The target is Carrier domain-containing protein from Streptomyces.

Target sequence: MNAPDSPDVLIRSAAASIAGRLAGEKGPVEALRSVVHMVDNDEAELAVDDLVRVIEFFGIRIRRTEHDQIVAAAAQLDALDSLTEVGVDRFIDD

Starting minibinder sequence: MTEVEILLEFGREWAERHRARRAKLGDASPEGDRESRARGALWIRLYAEKKGFSDEAVREAIAALA

The two are predicted to dock like this:
Amino acid sequence: MNAPDSPDVLIRSAAASIAGRLAGEKGPVEALRSVVHMVDNDEAELAVDDLVRVIEFFGIRIRRTEHDQIVAAAAQLDALDSLTEVGVDRFIDD
Amino acid sequence: MTEVEILLEFGREWAERHRARRAKLGDASPEGDRESRARGALWIRLYAEKKGFSDEAVREAIAALA
Repeated sequence: MNAPDSPDVLIRSAAASIAGRLAGEKGPVEALRSVVHMVDNDEAELAVDDLVRVIEFFGIRIRRTEHDQIVAAAAQLDALDSLTEVGVDRFIDD
Repeated sequence: MTEVEILLEFGREWAERHRARRAKLGDASPEGDRESRARGALWIRLYAEKKGFSDEAVREAIAALA
């Protein structure tokens, strides 16, 4: 059986995917890089909160797969309250 | 409000949000406090870039961030 992806992997993947669409927008890309930096410093719980606030602040449209990765990470970190407070599902762009 | 005052208020809000989250996780370390201030400084830069505030106002606001 395959082990589930860690919160670190999920956050890095979502942030990288989002940043890939935002090439040339220095502010959002810098903010997303900062989220990955938090993950790299073993602060995944704080990184999830920061990631959803970045999405809200910049009005970033996200894919359902990216949203699902963020939800999965937050669930593993017991940090779903940040997602609920922001209403991150509002930013899914189908 | 001046550009500096707007930026400082914004940066303080972000620094405090980070500190409050760290407190929920039981982290009161001086290293964590410096990281919370660094988050405030980052958001000062992001906000200023978005609103077109001057680099001088950014530097002053970051220097005043407590």

All structures and binding outcomes described here are computed predictions, not measurements.

The first mutant carries R45H in the binder's second helix, where R45 forms a salt bridge with target E30. Once the swap is made, the predicted interaction is about as strong as in the starting design, which remains the baseline. H45 only grazes E30, suggesting that this salt bridge adds little.

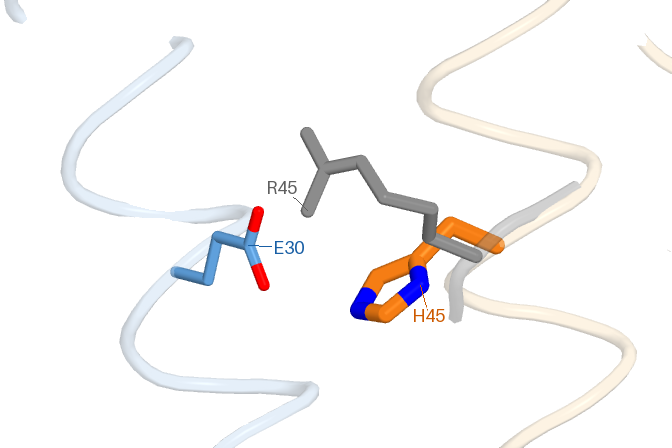
R45H is shown beside target E30, with the old side chain in gray, the new one in orange and the target residue in blue. Only one of the repeated predictions is pictured each time, with dashes for its possible hydrogen bonds; the text goes by what most predictions agree on, which may be fewer bonds.

W43I replaces a second-helix tryptophan that rests against target V54 and F57. In predicted binding, the mutant is essentially unchanged, and the baseline stands. I43 has no lasting contact with the target, but binder W14 now lies against V54 and F57, so one tryptophan may be covering for the loss of the other.

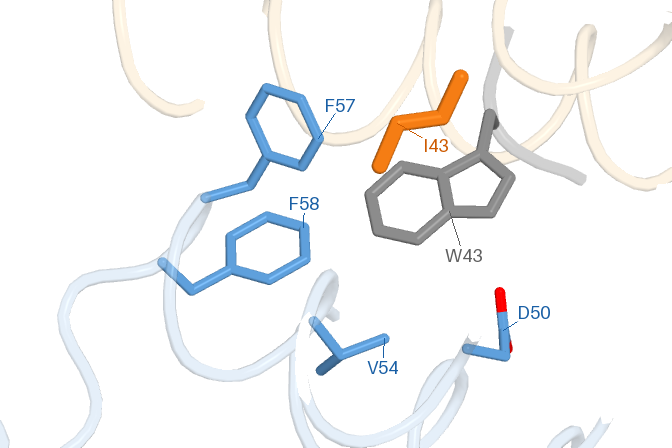
W43I is shown with target D50, V54, F57 and F58.

D27R reverses the charge of a binder loop residue that has no stable contact with the target. For this binder, the swap is predicted to help binding, and the mutant becomes the baseline. R27 hydrogen-bonds to the backbone of target D42 and forms a salt bridge with target E45, while binder R22 pairs with target E43. A long, positive side chain probably suits this acidic stretch better than a short, negative one.

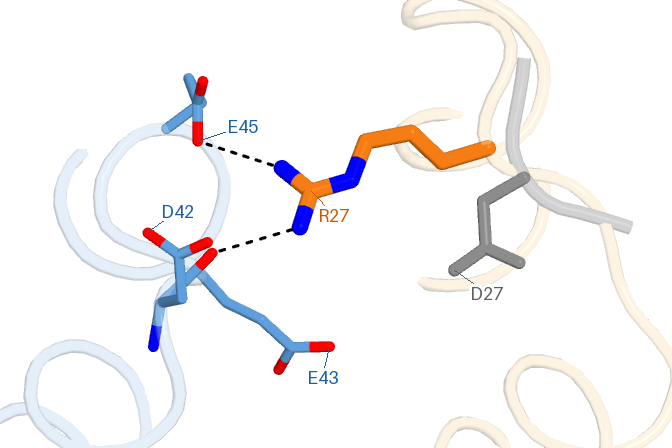
D27R is shown with target D42, E43 and E45.

H18Q alters a first-helix histidine that leans on target L46. The modelled complex is likely no tighter or looser than with the baseline, so H18 stays. Q18 leans on the same leucine, which suggests that this contact does not require a ring.

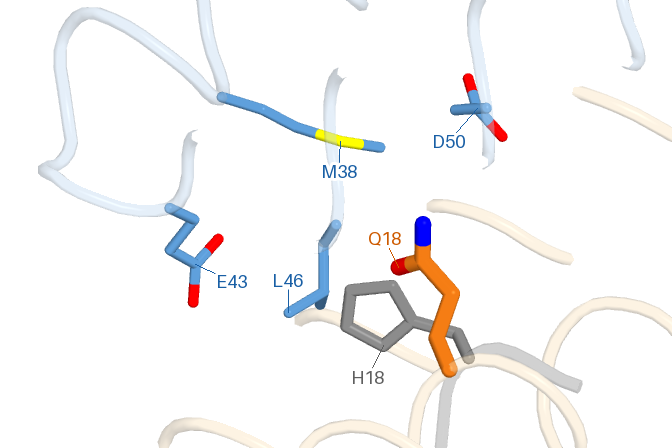
H18Q is shown with target M38, E43, L46 and D50.

K24E reverses a charge late in the first helix, where K24 just brushes target D81. No effect on affinity is expected, and the baseline keeps K24. E24 makes no persistent contact with the target, so it probably has room to avoid the like charge of D81.

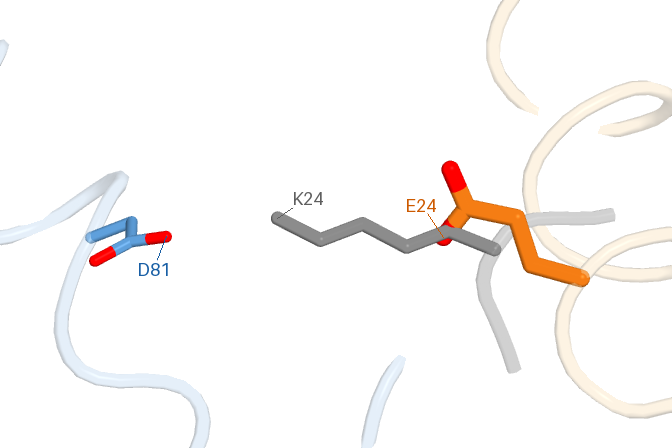
K24E is shown with target D81.

E35K changes a second-helix glutamate that has no regular partner on the target in the baseline. Once it is made, the predicted interaction is strengthened, and K35 is carried forward. The lysine forms a salt bridge with target E43, and binder H18 gains contact with target M38. The likely benefit is a better charge match with the target's acidic loop.

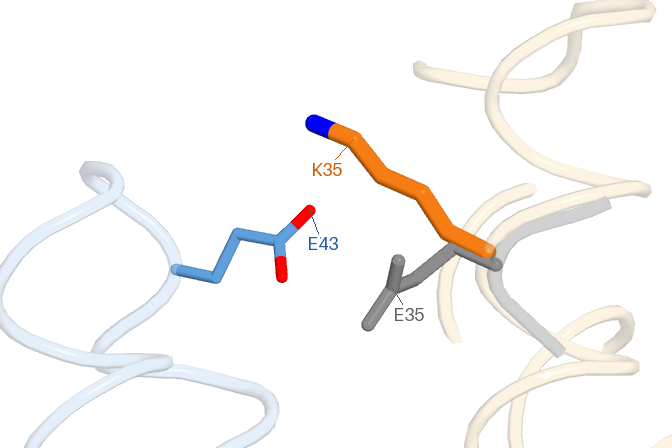
E35K is shown with target E43.

Y47L exchanges a second-helix tyrosine that sits against target F57. In predicted binding, the mutant is improved, and it becomes the baseline. L47 still sits against F57, and binder L25 gains contact with target L46. Leucine may fit the phenyl ring more comfortably than the bulkier tyrosine, although the contacts alone do not settle the reason.

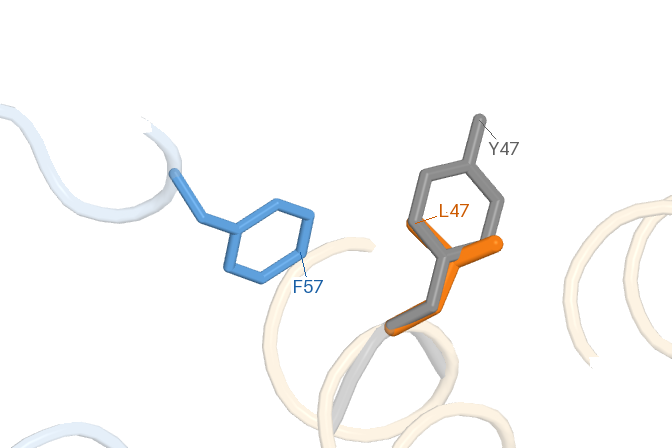
Y47L is shown with target F57.

K35I puts a branched hydrophobic residue in place of the lysine paired with target E43. For this binder, the swap is predicted to hinder binding greatly, and K35 stays. I35 hardly reaches E43 and has no charge to offer it. Since lysine outperforms both glutamate and isoleucine here, the position seems to reward positive charge itself, beyond the mere removal of an acid.

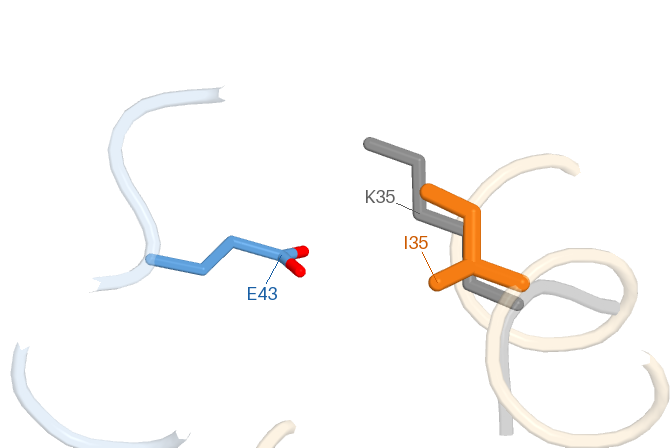
K35I is shown with target E43.

W14K replaces a first-helix tryptophan that lies against target R53. The modelled complex is likely tighter than with the baseline, and K14 is adopted. The lysine sits near the like charge of R53, which would not ordinarily help. However, binder R17 gains a salt bridge with target E85, and binder R21 gains one with target D49. The benefit may therefore be indirect, with removal of the bulky ring letting these arginines settle against their partners.

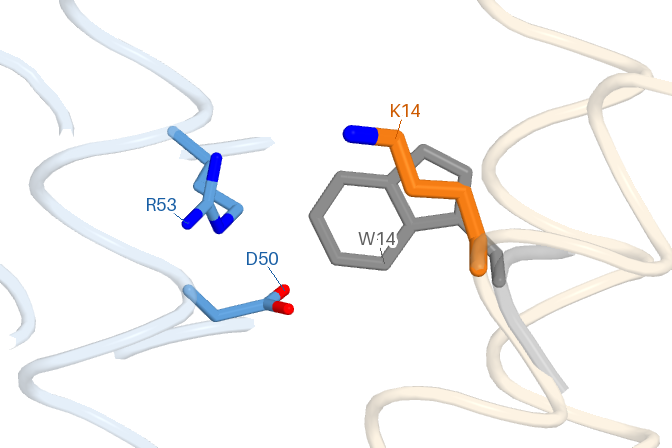
W14K is shown with target D50 and R53.

L42Y places an aromatic ring in the second helix, where L42 rests on target E30. The expected effect on affinity is strongly detrimental, and the baseline keeps L42. Y42 contacts target S34 instead. Some new packing appears nearby, but binder R21 and R45 lose their salt bridges to target D49 and E30, and binder L25 leaves target L46. Changes spread over both helices suggest that the larger ring shifts how the binder sits.

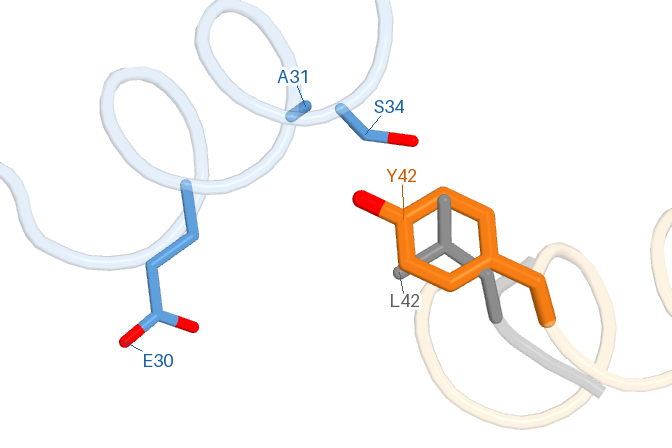
L42Y is shown with target E30, A31 and S34.

R21V shortens a first-helix arginine that lies along target L46 and D49, forms salt bridges with D49 and D81, and hydrogen-bonds to S82. Once the swap is made, the predicted interaction is undermined, so R21 stays. V21 retains only the contact with target L46, and binder L25 loses its own contact there. Valine probably lacks both the reach and the charge to engage this acidic patch.

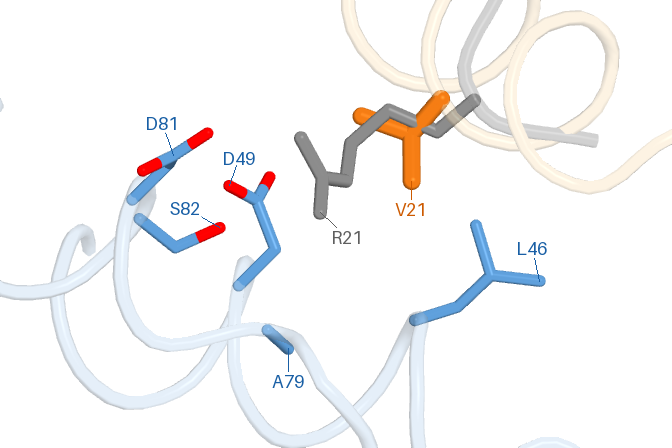
R21V is shown with target L46, D49, A79, D81 and S82.

R17K changes a first-helix arginine that bridges to target D49 and E85 and lies against target R53 despite their like charges. In predicted binding, the mutant is severely impaired, and the baseline stands. K17 keeps the D49 bridge and remains near R53, but loses the packing against R53 and the bridge to E85. Binder R21 also lets go of D49, and binder L25 of target L46. Arginine's broad, flat guanidinium group can apparently span partners that lysine's compact amine cannot.

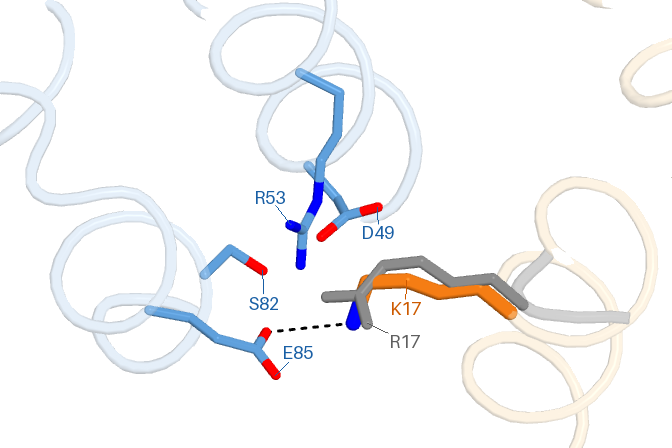
R17K is shown with target D49, R53, S82 and E85.

R27Y replaces the loop arginine, which in the current baseline hydrogen-bonds to the backbone of target D42. For this binder, the swap is predicted to hinder binding sharply, and R27 is retained. Y27 finds no stable partner, and binder K14 is no longer close to target R53. Neither tyrosine nor aspartate engages the target from this position, so arginine's reach, charge and hydrogen bonding probably help anchor the loop.

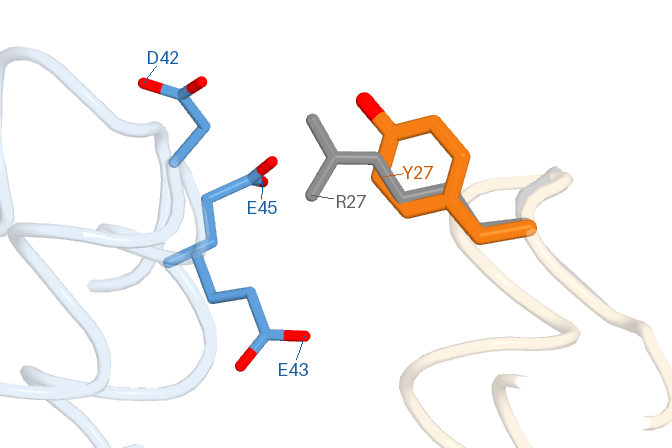
R27Y is shown with target D42, E43 and E45.

L25R introduces a charge at the end of the first helix, where L25 touches target E45 and L46. The modelled complex is likely about as tight as with the baseline, which keeps L25. R25 still touches E45 but trades the L46 contact for hydrogen bonds to the backbone of target L77 and D78. Binder R27 also gains a salt bridge with target D42. The new polar contacts may roughly offset the lost hydrophobic one.

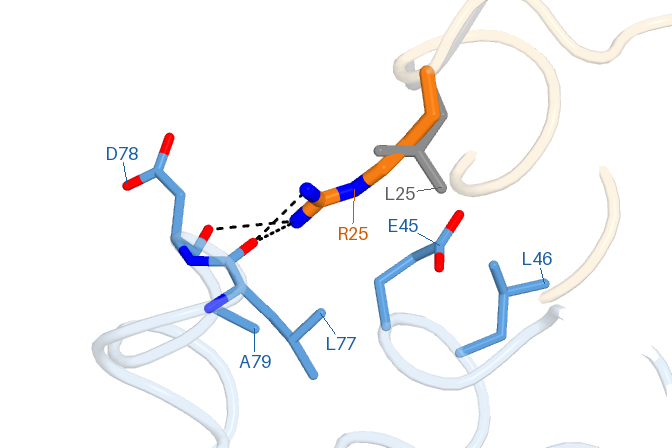
L25R is shown with target E45, L46, L77, D78 and A79.

L46A trims the binder's own L46, a second-helix residue nestled against target G27, A31 and F58. The expected effect on affinity is highly detrimental, and the leucine stays. A46 touches only target F57, while binder L42 and R45 both lose their hold on target E30. The small G27 and A31 probably leave a hollow beside F58 that leucine fills and alanine cannot.

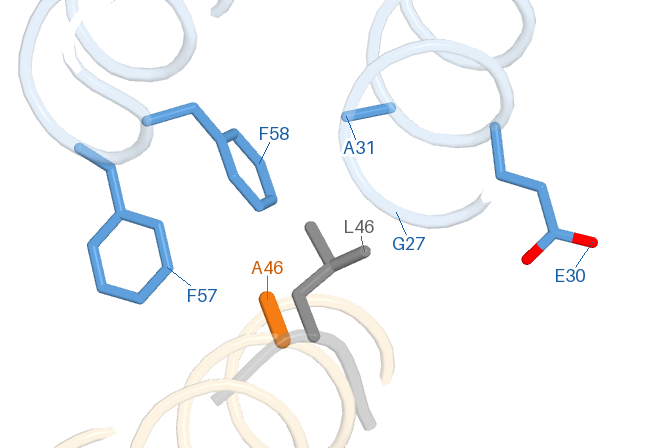
Binder L46A is shown with target G27, E30, A31, F57 and F58.

R21K puts lysine in place of the arginine that contacts target L46, D49, D81 and S82. Once it is made, the predicted interaction is preserved, and the baseline is unchanged. K21 lies along target L46 and D49, though without arginine's salt bridges or hydrogen bond. Taken with the valine mutant, this suggests that a long, positive side chain matters more here than those particular bonds.

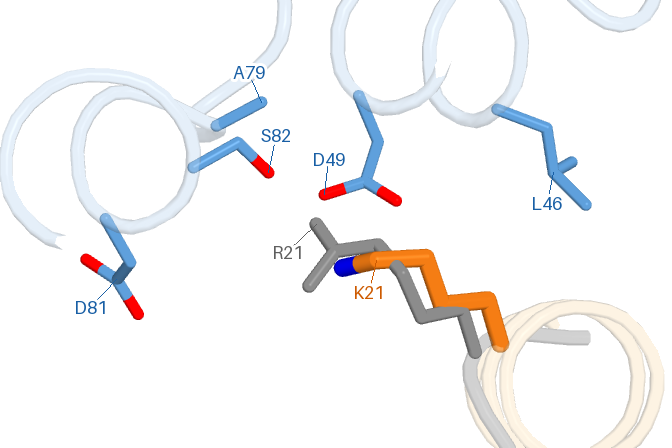
R21K is shown with target L46, D49, A79, D81 and S82.

L47V shortens the second-helix leucine that meets target F57. In predicted binding, the mutant is greatly impaired, so L47 remains. V47 still meets F57, but binder K50 loses its hydrogen bond to the F57 backbone. Valine branches close to the main chain and is less favorable in helices, so it may disturb the local geometry. Tyrosine, leucine and valine all reach F57, which points to shape as the deciding factor.

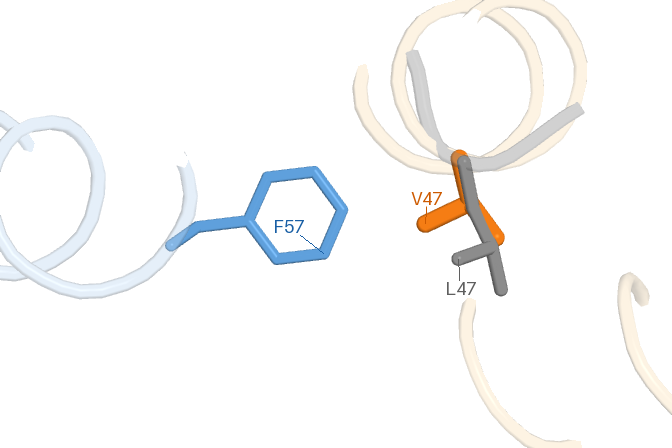
L47V is shown with target F57.

R22H changes a first-helix arginine that forms a salt bridge with target E43 and rests on target L46. For this binder, the swap is predicted to hinder binding, and R22 is kept. H22 holds the L46 contact but offers E43 only a hydrogen bond. Binder R21 loses its bridge to target D49, and binder L25 parts from target L46. The shorter, mostly neutral histidine is probably a poorer match for the acidic loop.

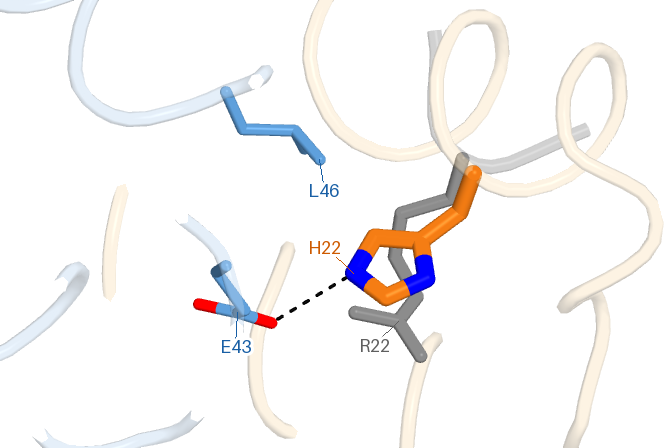
R22H is shown with target E43 and L46.

The best design of the series carries W14K/D27R/E35K/Y47L. It is predicted to bind far better than the starting design, and its interface is modelled with confidence.

Final sequence: MTEVEILLEFGREKAERHRARRAKLGRASPEGDRKSRARGALWIRLLAEKKGFSDEAVREAIAALA

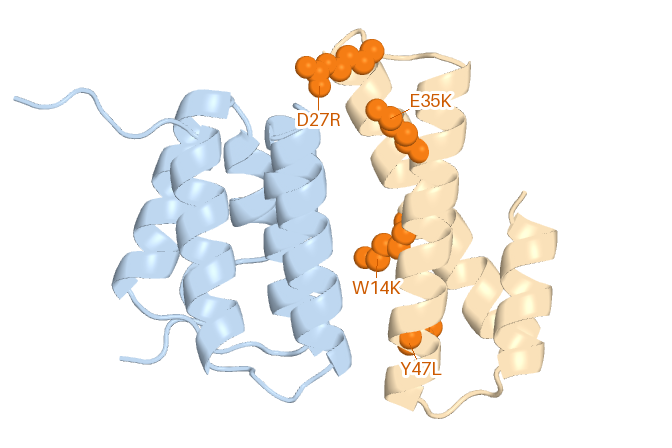
The whole final complex is shown with the target in pale blue, the binder in pale orange and the side chains of W14K/D27R/E35K/Y47L as orange spheres.

The predictions favor a binder that meets this target's acidic surface with long, positive side chains. Arginines at binder positions 22 and 27 and lysine at 35 face target D42, E43 and E45. Position 17 favors arginine over lysine to span target D49 and E85, whereas position 21 accepts either. At position 14, lysine fares better than tryptophan, possibly by making room for those neighbors.

On the binder's second helix, the predictions favor closely fitted leucines: position 42 against target E30, position 46 against target G27, A31 and F58, and position 47 against target F57. Binder positions 18, 24, 25, 43 and 45 each tolerate the one swap tried. Binder F10, R39 and K50 also contact the target, but their importance is untested. For predicted affinity, the choices to avoid are tyrosine at 42 or 47, smaller side chains at 46 or 47, lysine at 17, and loss of the positive side chain at 21, 22, 27 or 35.